# Design review: a helical minibinder against a Lactobacillales phosphoesterase

The target was a phosphoesterase from Lactobacillales, possibly a single domain of the full protein.

Target sequence: MNYLVISDNHGDQAILQTVFDAFSHRVDAIFHCGDSETTRDNPVFDNVIAVEGNNDPRGAFPDDVVQKVGDETVFMTHGDLYGVSMGLTHLSLKAQEVGATLTFFGHTHQLGAEFEAGCLYLNPGSISLPRGQYAPIGGTFAIVTTTPDNIAVTYYDRKLNQLPDLQQKFTR

Starting design, a 78-residue minibinder: SLEEDFVNNDALLDQFQSLARAARAGDEEAGDELENFVDDILGRGGTPSQKEKVRRLAAQEGLSKEELRRRLRAIFAE

Here is the predicted structure of the unmutated complex.
Amino acid sequence: MNYLVISDNHGDQAILQTVFDAFSHRVDAIFHCGDSETTRDNPVFDNVIAVEGNNDPRGAFPDDVVQKVGDETVFMTHGDLYGVSMGLTHLSLKAQEVGATLTFFGHTHQLGAEFEAGCLYLNPGSISLPRGQYAPIGGTFAIVTTTPDNIAVTYYDRKLNQLPDLQQKFTR
Amino acid sequence: SLEEDFVNNDALLDQFQSLARAARAGDEEAGDELENFVDDILGRGGTPSQKEKVRRLAAQEGLSKEELRRRLRAIFAE
């Protein structure tokens, strides 16, 4: 299964359309982790599972999503409601509570993935305003590829090029 | 709550003070992390006034953890 994960575009709707047009037929689901600065009735989100970020209008999208896609249970939230800037403790407790096997979040604009206690925790970075160690690359998004025994996270830049040096793989 | 978990956690208070010191020294990434801390602590209902007060408190030197905790709780109660 292939899951497209993108976040924190902060009103850059054109990049979302570009990424979705290029990948929608090549992935099984599309997830947006919030701070889109729009609402669910925007056509760019028609086939996108999305959550509300702290910079979105109130009521724009759900605060949290728990979605079964294939054999995976996806928990997604923007992250601010779980204090992800202070660490992943609250996020991971919620992910375990809902039985998540994949957890997607944003908010910090810092890309990264870790696998802990049977769950992937992925921040795809900001497609528009990256922060942290990998900010010089520019904006990013991710594709998560799952098999029964493996999870691979592949990052892409705004020109839709793979970033192979950043790929992360986990055996489960 | 995130507010009470934050103020009652000495390691998080240490991290908060460390980020504030690094940001004051010109570390832009620490400044961005501090802003995210402030936003997370106060939540989506945090006012611009509360955020400014927390940022000013983070920049203040010489505060004990007890005094920092006390002032943070006062801001949260607004």

The target site combined a helical stretch carrying Ser85, Met86 and His90 with loops carrying His107, Arg131 and an acidic group of Glu52, Asp63 and Asp80. At the start, binder Phe6, Leu12, Phe37 and Ile41 gathered around target Met86, while binder Leu2 and Asp5 met target His90. Binder Asp32 paired with target Arg131, binder Asp40 hydrogen-bonded to target Val84, Ser85 and His107, and binder Arg44 reached the acidic group.

All structures and binding effects here were computational judgments drawn from a model's prediction of the interface, and none was measured.

## 1. p.Asp5Ile and p.Glu61Pro

Together, p.Asp5Ile and p.Glu61Pro were predicted to weaken binding relative to the starting design. In binder helix 1, Asp5 had hydrogen-bonded to target His90, whereas isoleucine could only rest against it, and binder Leu2 lost its contact with that histidine. Loop position 61 made no lasting target contact in either form, although proline could have strained the binder.

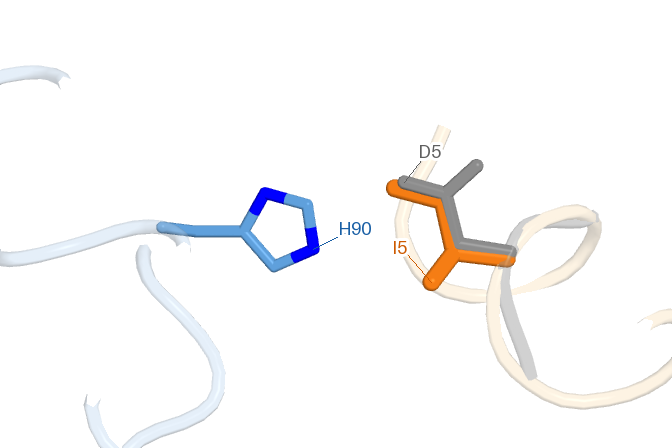
The p.Asp5Ile change beside target His90, with the old side chain gray, the new one orange and the target blue. Each close-up shows one of several predicted models, with close polar atoms joined by dashes; some don't hold up in repeat predictions, and the text doesn't count them.

## 2. p.Gln15Arg, p.Asp32Phe and p.Arg73Leu

The variant with p.Gln15Arg, p.Asp32Phe and p.Arg73Leu was predicted to bind better and became the best design so far. In binder helix 2, Gln15 had only grazed target Ser85, but the longer arginine hydrogen-bonded to its backbone. In helix 3, Phe32 gave up aspartate's salt bridge to target Arg131 while still lying against it, now joined by binder Glu29. Binder position 73 stayed outside the interface. The gain could not be assigned to any single change.

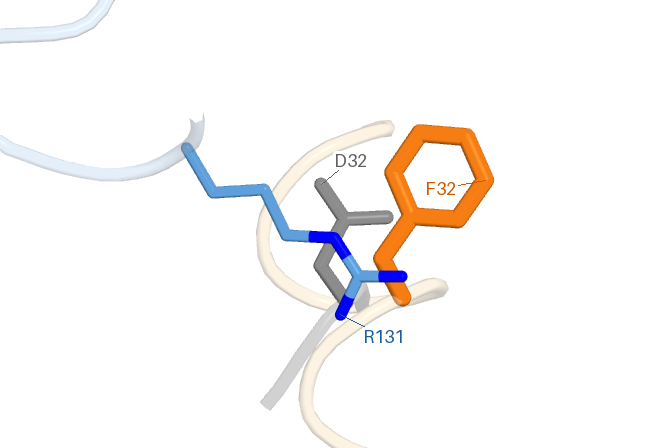
The p.Asp32Phe change beside target Arg131.

## 3. p.Leu2Asn and p.Glu3Arg

Introducing p.Leu2Asn and p.Glu3Arg into the best design so far was predicted to weaken binding. Leu2 in binder helix 1 had covered target Tyr82, Gly83, Met86 and His90, and polar asparagine kept only Met86. Binder position 3 had no lasting contact either way, so the lost packing was the likelier cause.

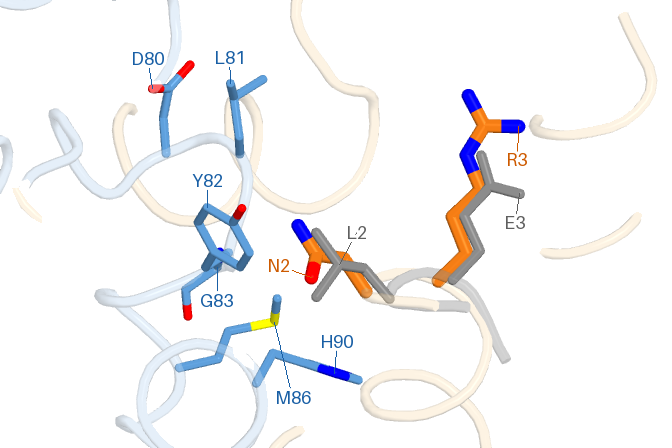
The p.Leu2Asn and p.Glu3Arg changes with target Tyr82, Gly83, Met86 and His90.

## 4. p.Leu2Tyr, p.Arg15Pro and p.Glu29Asp

With p.Leu2Tyr, p.Arg15Pro and p.Glu29Asp, the binder was predicted to bind far worse. It could not be placed reliably, leaving its new contacts unknown. Tyrosine may have crowded the space by target Tyr82, proline may have disrupted binder helix 2, and the shorter aspartate may have fallen short of target Arg131.

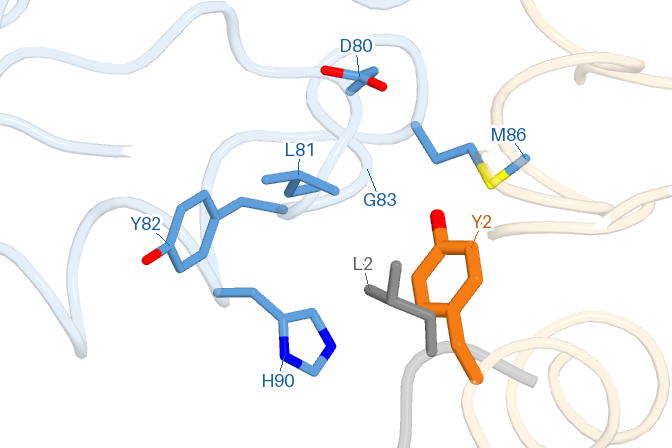
The p.Leu2Tyr change with target Tyr82, Gly83, Met86 and His90.

## 5. p.Leu2His and p.Arg15Asn

The pair p.Leu2His and p.Arg15Asn was predicted to weaken binding greatly, and no dependable binding geometry emerged. Histidine put a polar ring where leucine had lain against target Tyr82 and Met86, while asparagine had less reach than arginine toward the target Ser85 backbone. Either could have contributed.

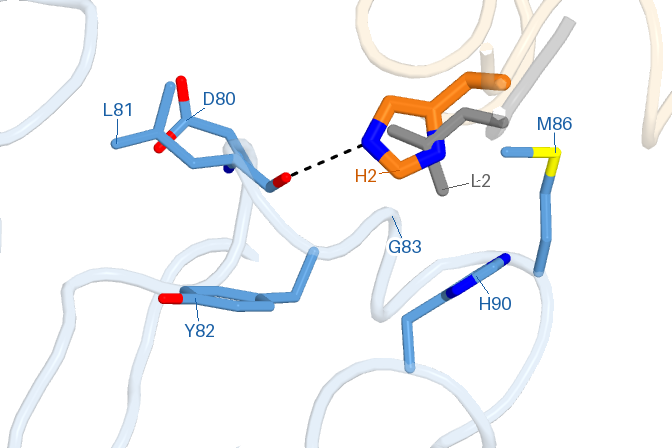
The p.Leu2His change with target Tyr82, Gly83, Met86 and His90.

## 6. p.Glu3Arg and p.Val7Leu

In binder helix 1, p.Glu3Arg and p.Val7Leu were predicted to strengthen binding, and both were carried forward. Neither position touched the target consistently before or after, so their contacts did not explain the gain. Leucine generally suits a helix better than valine, which may have helped. The result also pointed further toward p.Leu2Asn as the problem in variant 3.

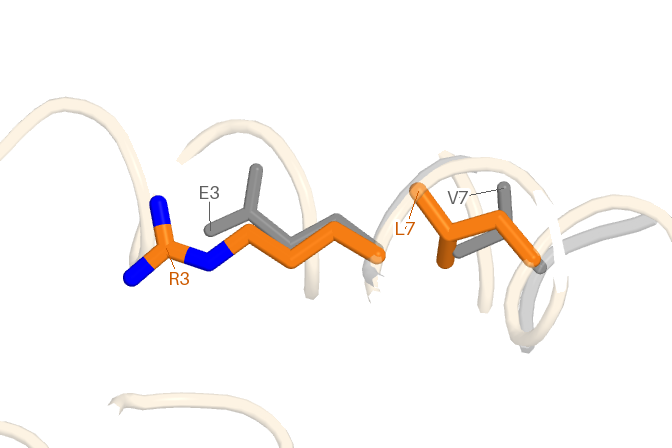
The p.Glu3Arg and p.Val7Leu changes, with no target residue near enough to draw.

## 7. p.Phe6Leu, p.Phe32Asp and p.Asn36Tyr

Combining p.Phe6Leu, p.Phe32Asp and p.Asn36Tyr gave a variant predicted to bind much worse. Binder Leu6 lost the contact that phenylalanine had made with target Met86. Binder Phe32 had by now lain across target Thr108, His109 and Arg131, and aspartate kept only Arg131, regaining the salt bridge. Binder Tyr36 retained asparagine's contact with target His107 and added packing against Arg131 and a backbone hydrogen bond to Ser85. These additions apparently did not offset the lost aromatic packing.

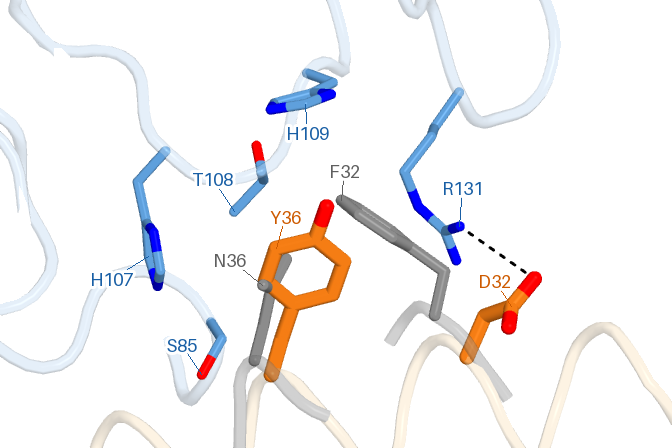
The p.Asn36Tyr and p.Phe32Asp changes with target Ser85, His107, Thr108, His109 and Arg131.

## 8. p.Phe32Trp, p.Phe37Met and p.Arg44Gln

The changes p.Phe32Trp, p.Phe37Met and p.Arg44Gln were predicted to weaken binding sharply. Binder Trp32 kept phenylalanine's partners, and Met37 held target Met86 but lost Ser85. Arg44, in the binder loop after helix 3, had formed salt bridges with target Glu52, Asp63 and Asp80 and a hydrogen bond to the Glu52 backbone. Neutral glutamine merely brushed target Arg58 and Leu81, making that lost network the most plausible cause.

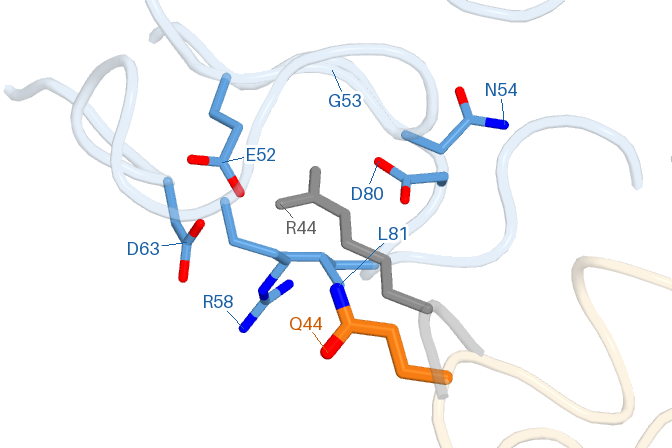
The p.Arg44Gln change with target Glu52, Arg58, Asp63, Asp80 and Leu81.

## 9. p.Arg15Lys and p.Arg44Tyr

A binder carrying p.Arg15Lys and p.Arg44Tyr was predicted to bind far worse, and its position on the target was uncertain. Lysine preserved the positive charge at binder position 15. Tyrosine, however, could not replace arginine's salt bridges to the target's acidic group, which probably mattered more.

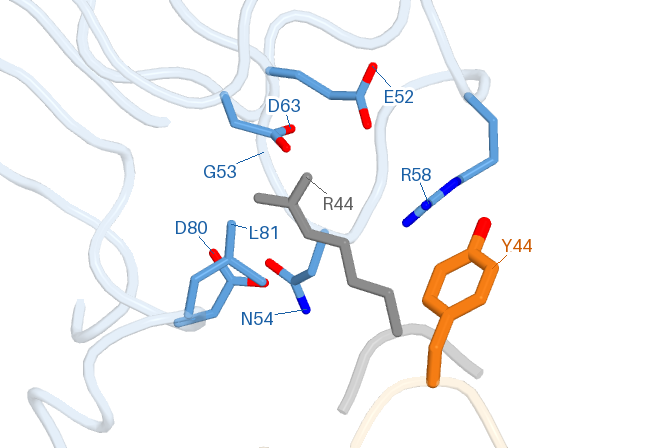
The p.Arg44Tyr change with target Glu52, Asp63 and Asp80.

## 10. p.Leu2Gly, p.Glu29Lys and p.Glu33Met

Binding was predicted to weaken greatly with p.Leu2Gly, p.Glu29Lys and p.Glu33Met, and the modelled complex was too uncertain to interpret. Glycine removed the side chain that had rested on target Tyr82, Gly83 and His90. Binder Glu29 had formed a salt bridge with target Arg131 and hydrogen-bonded to the Gly132 backbone, so lysine may have been repelled there. Binder Glu33 had held no regular contact.

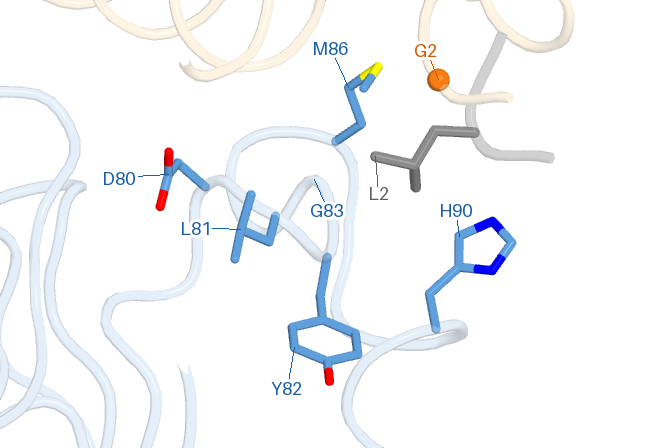
The p.Leu2Gly change with target Tyr82, Gly83, Met86 and His90.

## 11. p.Phe32Asp and p.Phe76Leu

The variant with p.Phe32Asp and p.Phe76Leu was predicted to bind worse. Binder Asp32 again traded packing against target Thr108 and His109 for a salt bridge to Arg131, and binder Asn36 stopped packing against target His107. This suggested that a broad ring suited the patch better than a charge pair. Position 76 in binder helix 5 lay outside the interface, though an effect on the fold remained possible.

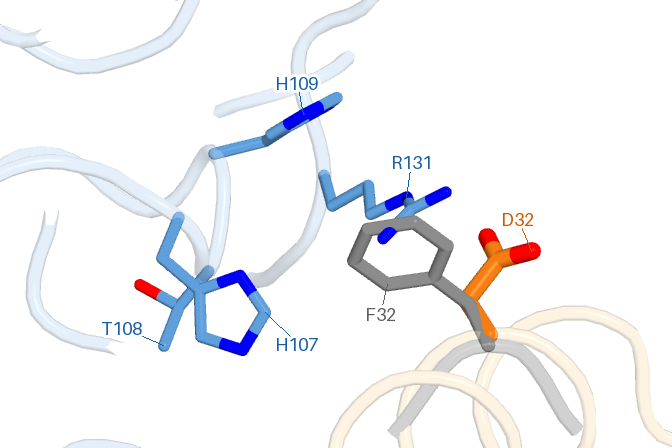
The p.Phe32Asp change with target His107, Thr108, His109 and Arg131.

## 12. p.Ser1Leu and p.Arg44His

Together, p.Ser1Leu and p.Arg44His were predicted to weaken binding by a wide margin. At the binder's N-terminus, only a glancing contact with target His90 disappeared. Binder His44 hydrogen-bonded to target Arg58 and Asp80 but formed no salt bridges. Shorter and mostly neutral, histidine seemed unable to span the acidic group as arginine had.

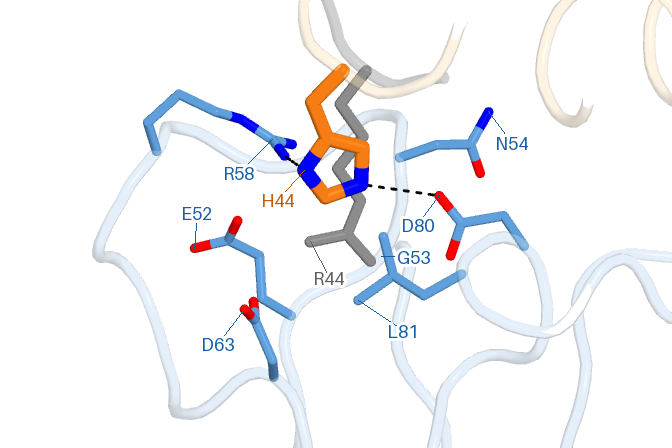
The p.Arg44His change with target Glu52, Arg58, Asp63 and Asp80.

## 13. p.Glu29Tyr, p.Phe37Tyr and p.Arg44Ile

With p.Glu29Tyr, p.Phe37Tyr and p.Arg44Ile, the design was predicted to bind much worse and had no trustworthy placement. The changes removed the binder's charged partners for both target Arg131 and the acidic group, and added a hydroxyl to the ring beside target Met86. Their separate costs could not be distinguished.

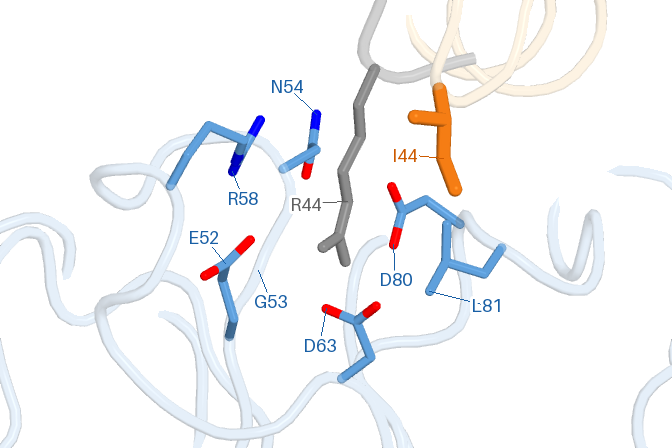
The p.Arg44Ile change, with the variant overlaid on the earlier design's pose, beside target Glu52, Asp63 and Asp80.

## 14. p.Arg15Trp and p.Phe37Thr

The pair p.Arg15Trp and p.Phe37Thr was predicted to strengthen binding, giving a new best design so far. Binder position 15 exchanged a hydrogen bond to the target Ser85 backbone for packing against Met86. Binder Thr37 kept phenylalanine's contact with Met86 but not Ser85, and binder Asp40 gained contact with target Asp80. The smaller threonine may have made room for tryptophan against the hydrophobic methionine, but neither change was tested alone.

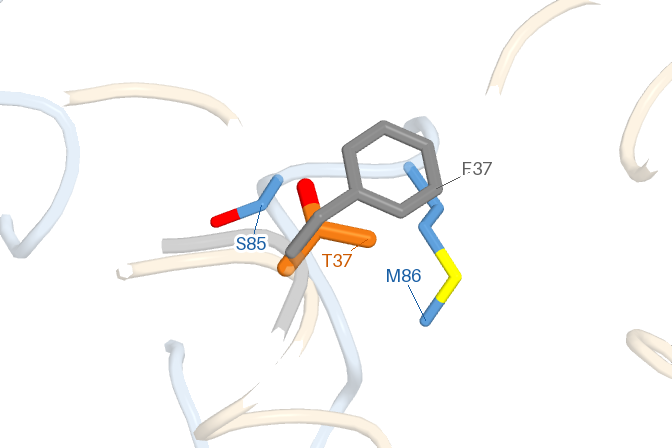
The p.Phe37Thr change with target Ser85 and Met86.

## 15. p.Leu2Asn, p.Thr37Met and p.Ile41Val

Adding p.Leu2Asn, p.Thr37Met and p.Ile41Val to that design was predicted to weaken binding severely. Binder Asn2 hydrogen-bonded to the target Asp80 backbone and kept Met86, but lost Tyr82, Gly83 and His90. In binder helix 3, Met37 and Val41 still touched target Met86. Elsewhere, binder Trp15 left target Met86, binder Phe32 left target His109, and binder Glu29 lost its salt bridge, suggesting a wider shift in fit.

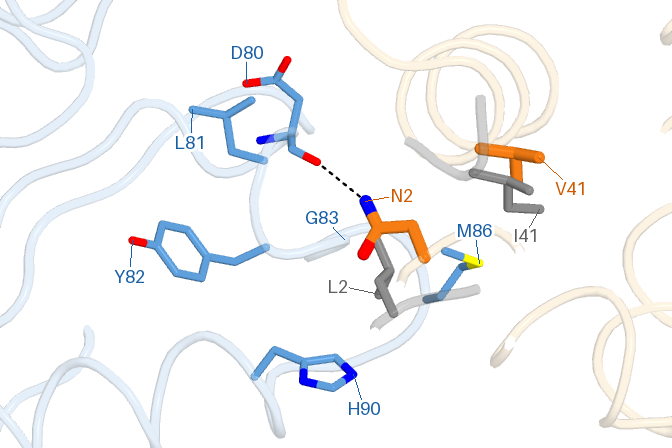
The p.Leu2Asn and p.Ile41Val changes with target Asp80, Tyr82, Gly83, Met86 and His90.

## 16. p.Phe6Met, p.Glu28Asp and p.Arg44Trp

The variant with p.Phe6Met, p.Glu28Asp and p.Arg44Trp was predicted to bind far worse, with no reliable arrangement on the target. Binder Phe6 had rested against target Met86, while binder Glu28 had only skimmed target Arg131. Putting bulky, uncharged tryptophan in place of the acidic group's arginine partner was probably the greatest cost.

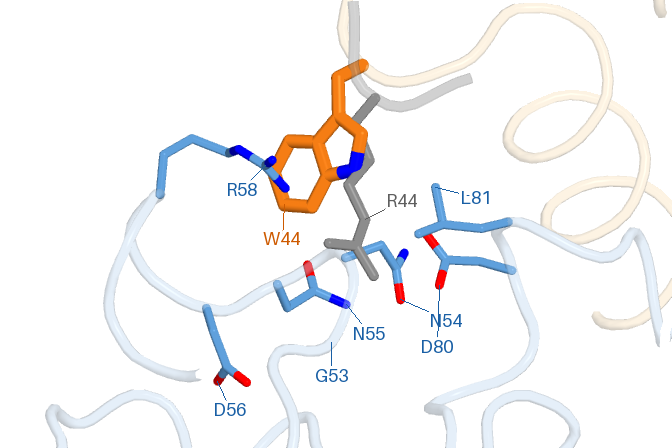
The p.Arg44Trp change with target Asn54, Arg58, Asp80 and Leu81.

## 17. p.Thr37Met and p.Ile41Val

On their own, p.Thr37Met and p.Ile41Val were predicted to weaken binding. Both binder positions kept contact with target Met86, but binder Trp15 again lost it, perhaps crowded by the longer Met37. The drop was milder than in variant 15, which differed only by p.Leu2Asn, so that change carried a predicted cost of its own.

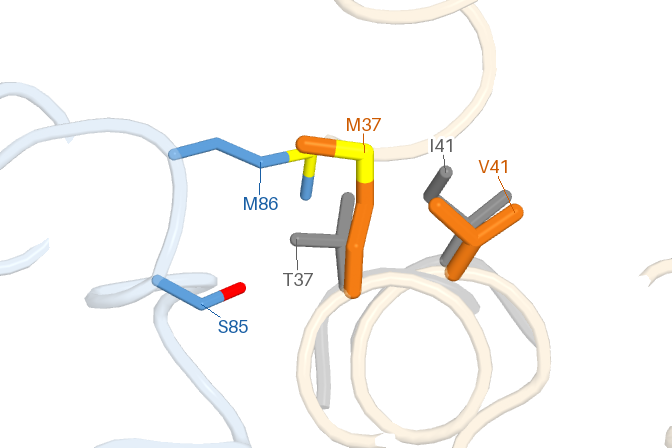
The p.Thr37Met and p.Ile41Val changes with target Ser85 and Met86.

## 18. p.Leu13Gln and p.Ile41Val

With p.Leu13Gln and p.Ile41Val, the binder was predicted to bind worse. Its Val41 still touched target Met86, but its Leu2 and Phe6 no longer did. The smaller valine may have loosened this hydrophobic cluster. Position 13 had no lasting target contact in either form, although polar glutamine could have unsettled binder helix 2.

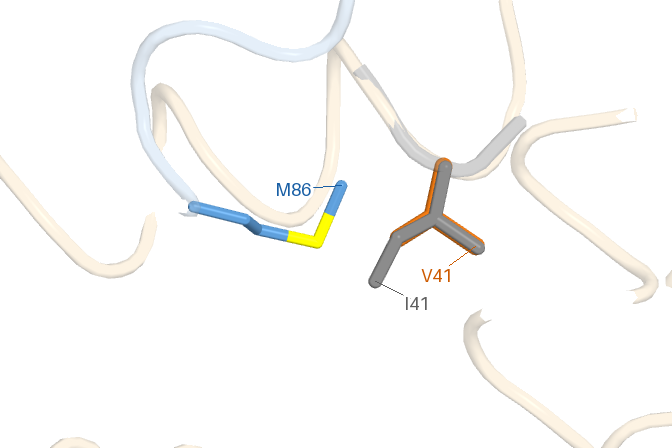
The p.Ile41Val change beside target Met86.

## The best design

Variant 14 was the best overall, with a confidently modelled interface, and was predicted to bind far better than the start. It carried p.Glu3Arg, p.Val7Leu, p.Gln15Trp, p.Asp32Phe, p.Phe37Thr and p.Arg73Leu.

Final sequence: SLREDFLNNDALLDWFQSLARAARAGDEEAGFELENTVDDILGRGGTPSQKEKVRRLAAQEGLSKEELRRRLLAIFAE

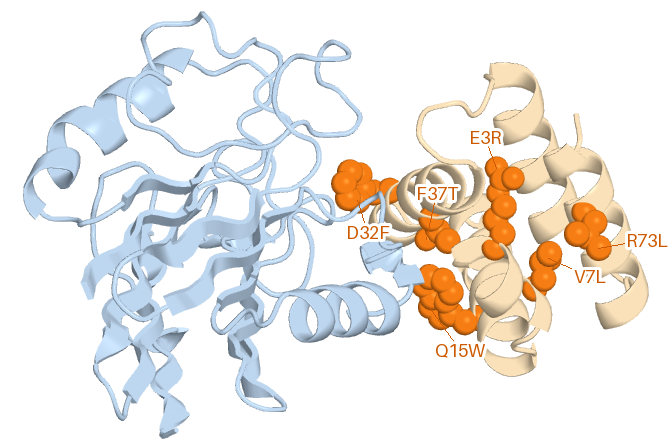
The whole final complex, with the target pale blue, the binder pale orange and side chains that differ from the start as orange spheres.

## What this target wanted from a binder

The predictions favored arginine at binder position 44, whose length and charge suited target Glu52, Asp63 and Asp80. Every variant replacing it fared far worse, though each also carried other changes.

They also favored close, largely hydrophobic packing around target Met86, supplied by binder Leu2, Phe6, Leu12, Trp15, Thr37 and Ile41. Leucine was preferred at position 2, and a large ring at 15 did well alongside a small side chain at 37. At the target's loops, the preferred arrangement put aromatic binder Phe32 across Thr108, His109 and Arg131, with acidic binder Glu29 beside Arg131. Hydrogen bonds ran from binder Asp5 to target His90, from binder Asn36 to target His107, and from binder Asp40, which was never varied, to target Ser85 and His107.

Mostly on the evidence of combined changes, the predictions argued against removing binder Arg44, putting glycine, a polar residue or a ring at position 2, restoring aspartate at 32, or shortening Ile41. Around binder positions 2 and 32 especially, they favored keeping broad packing over trading it for a new polar contact.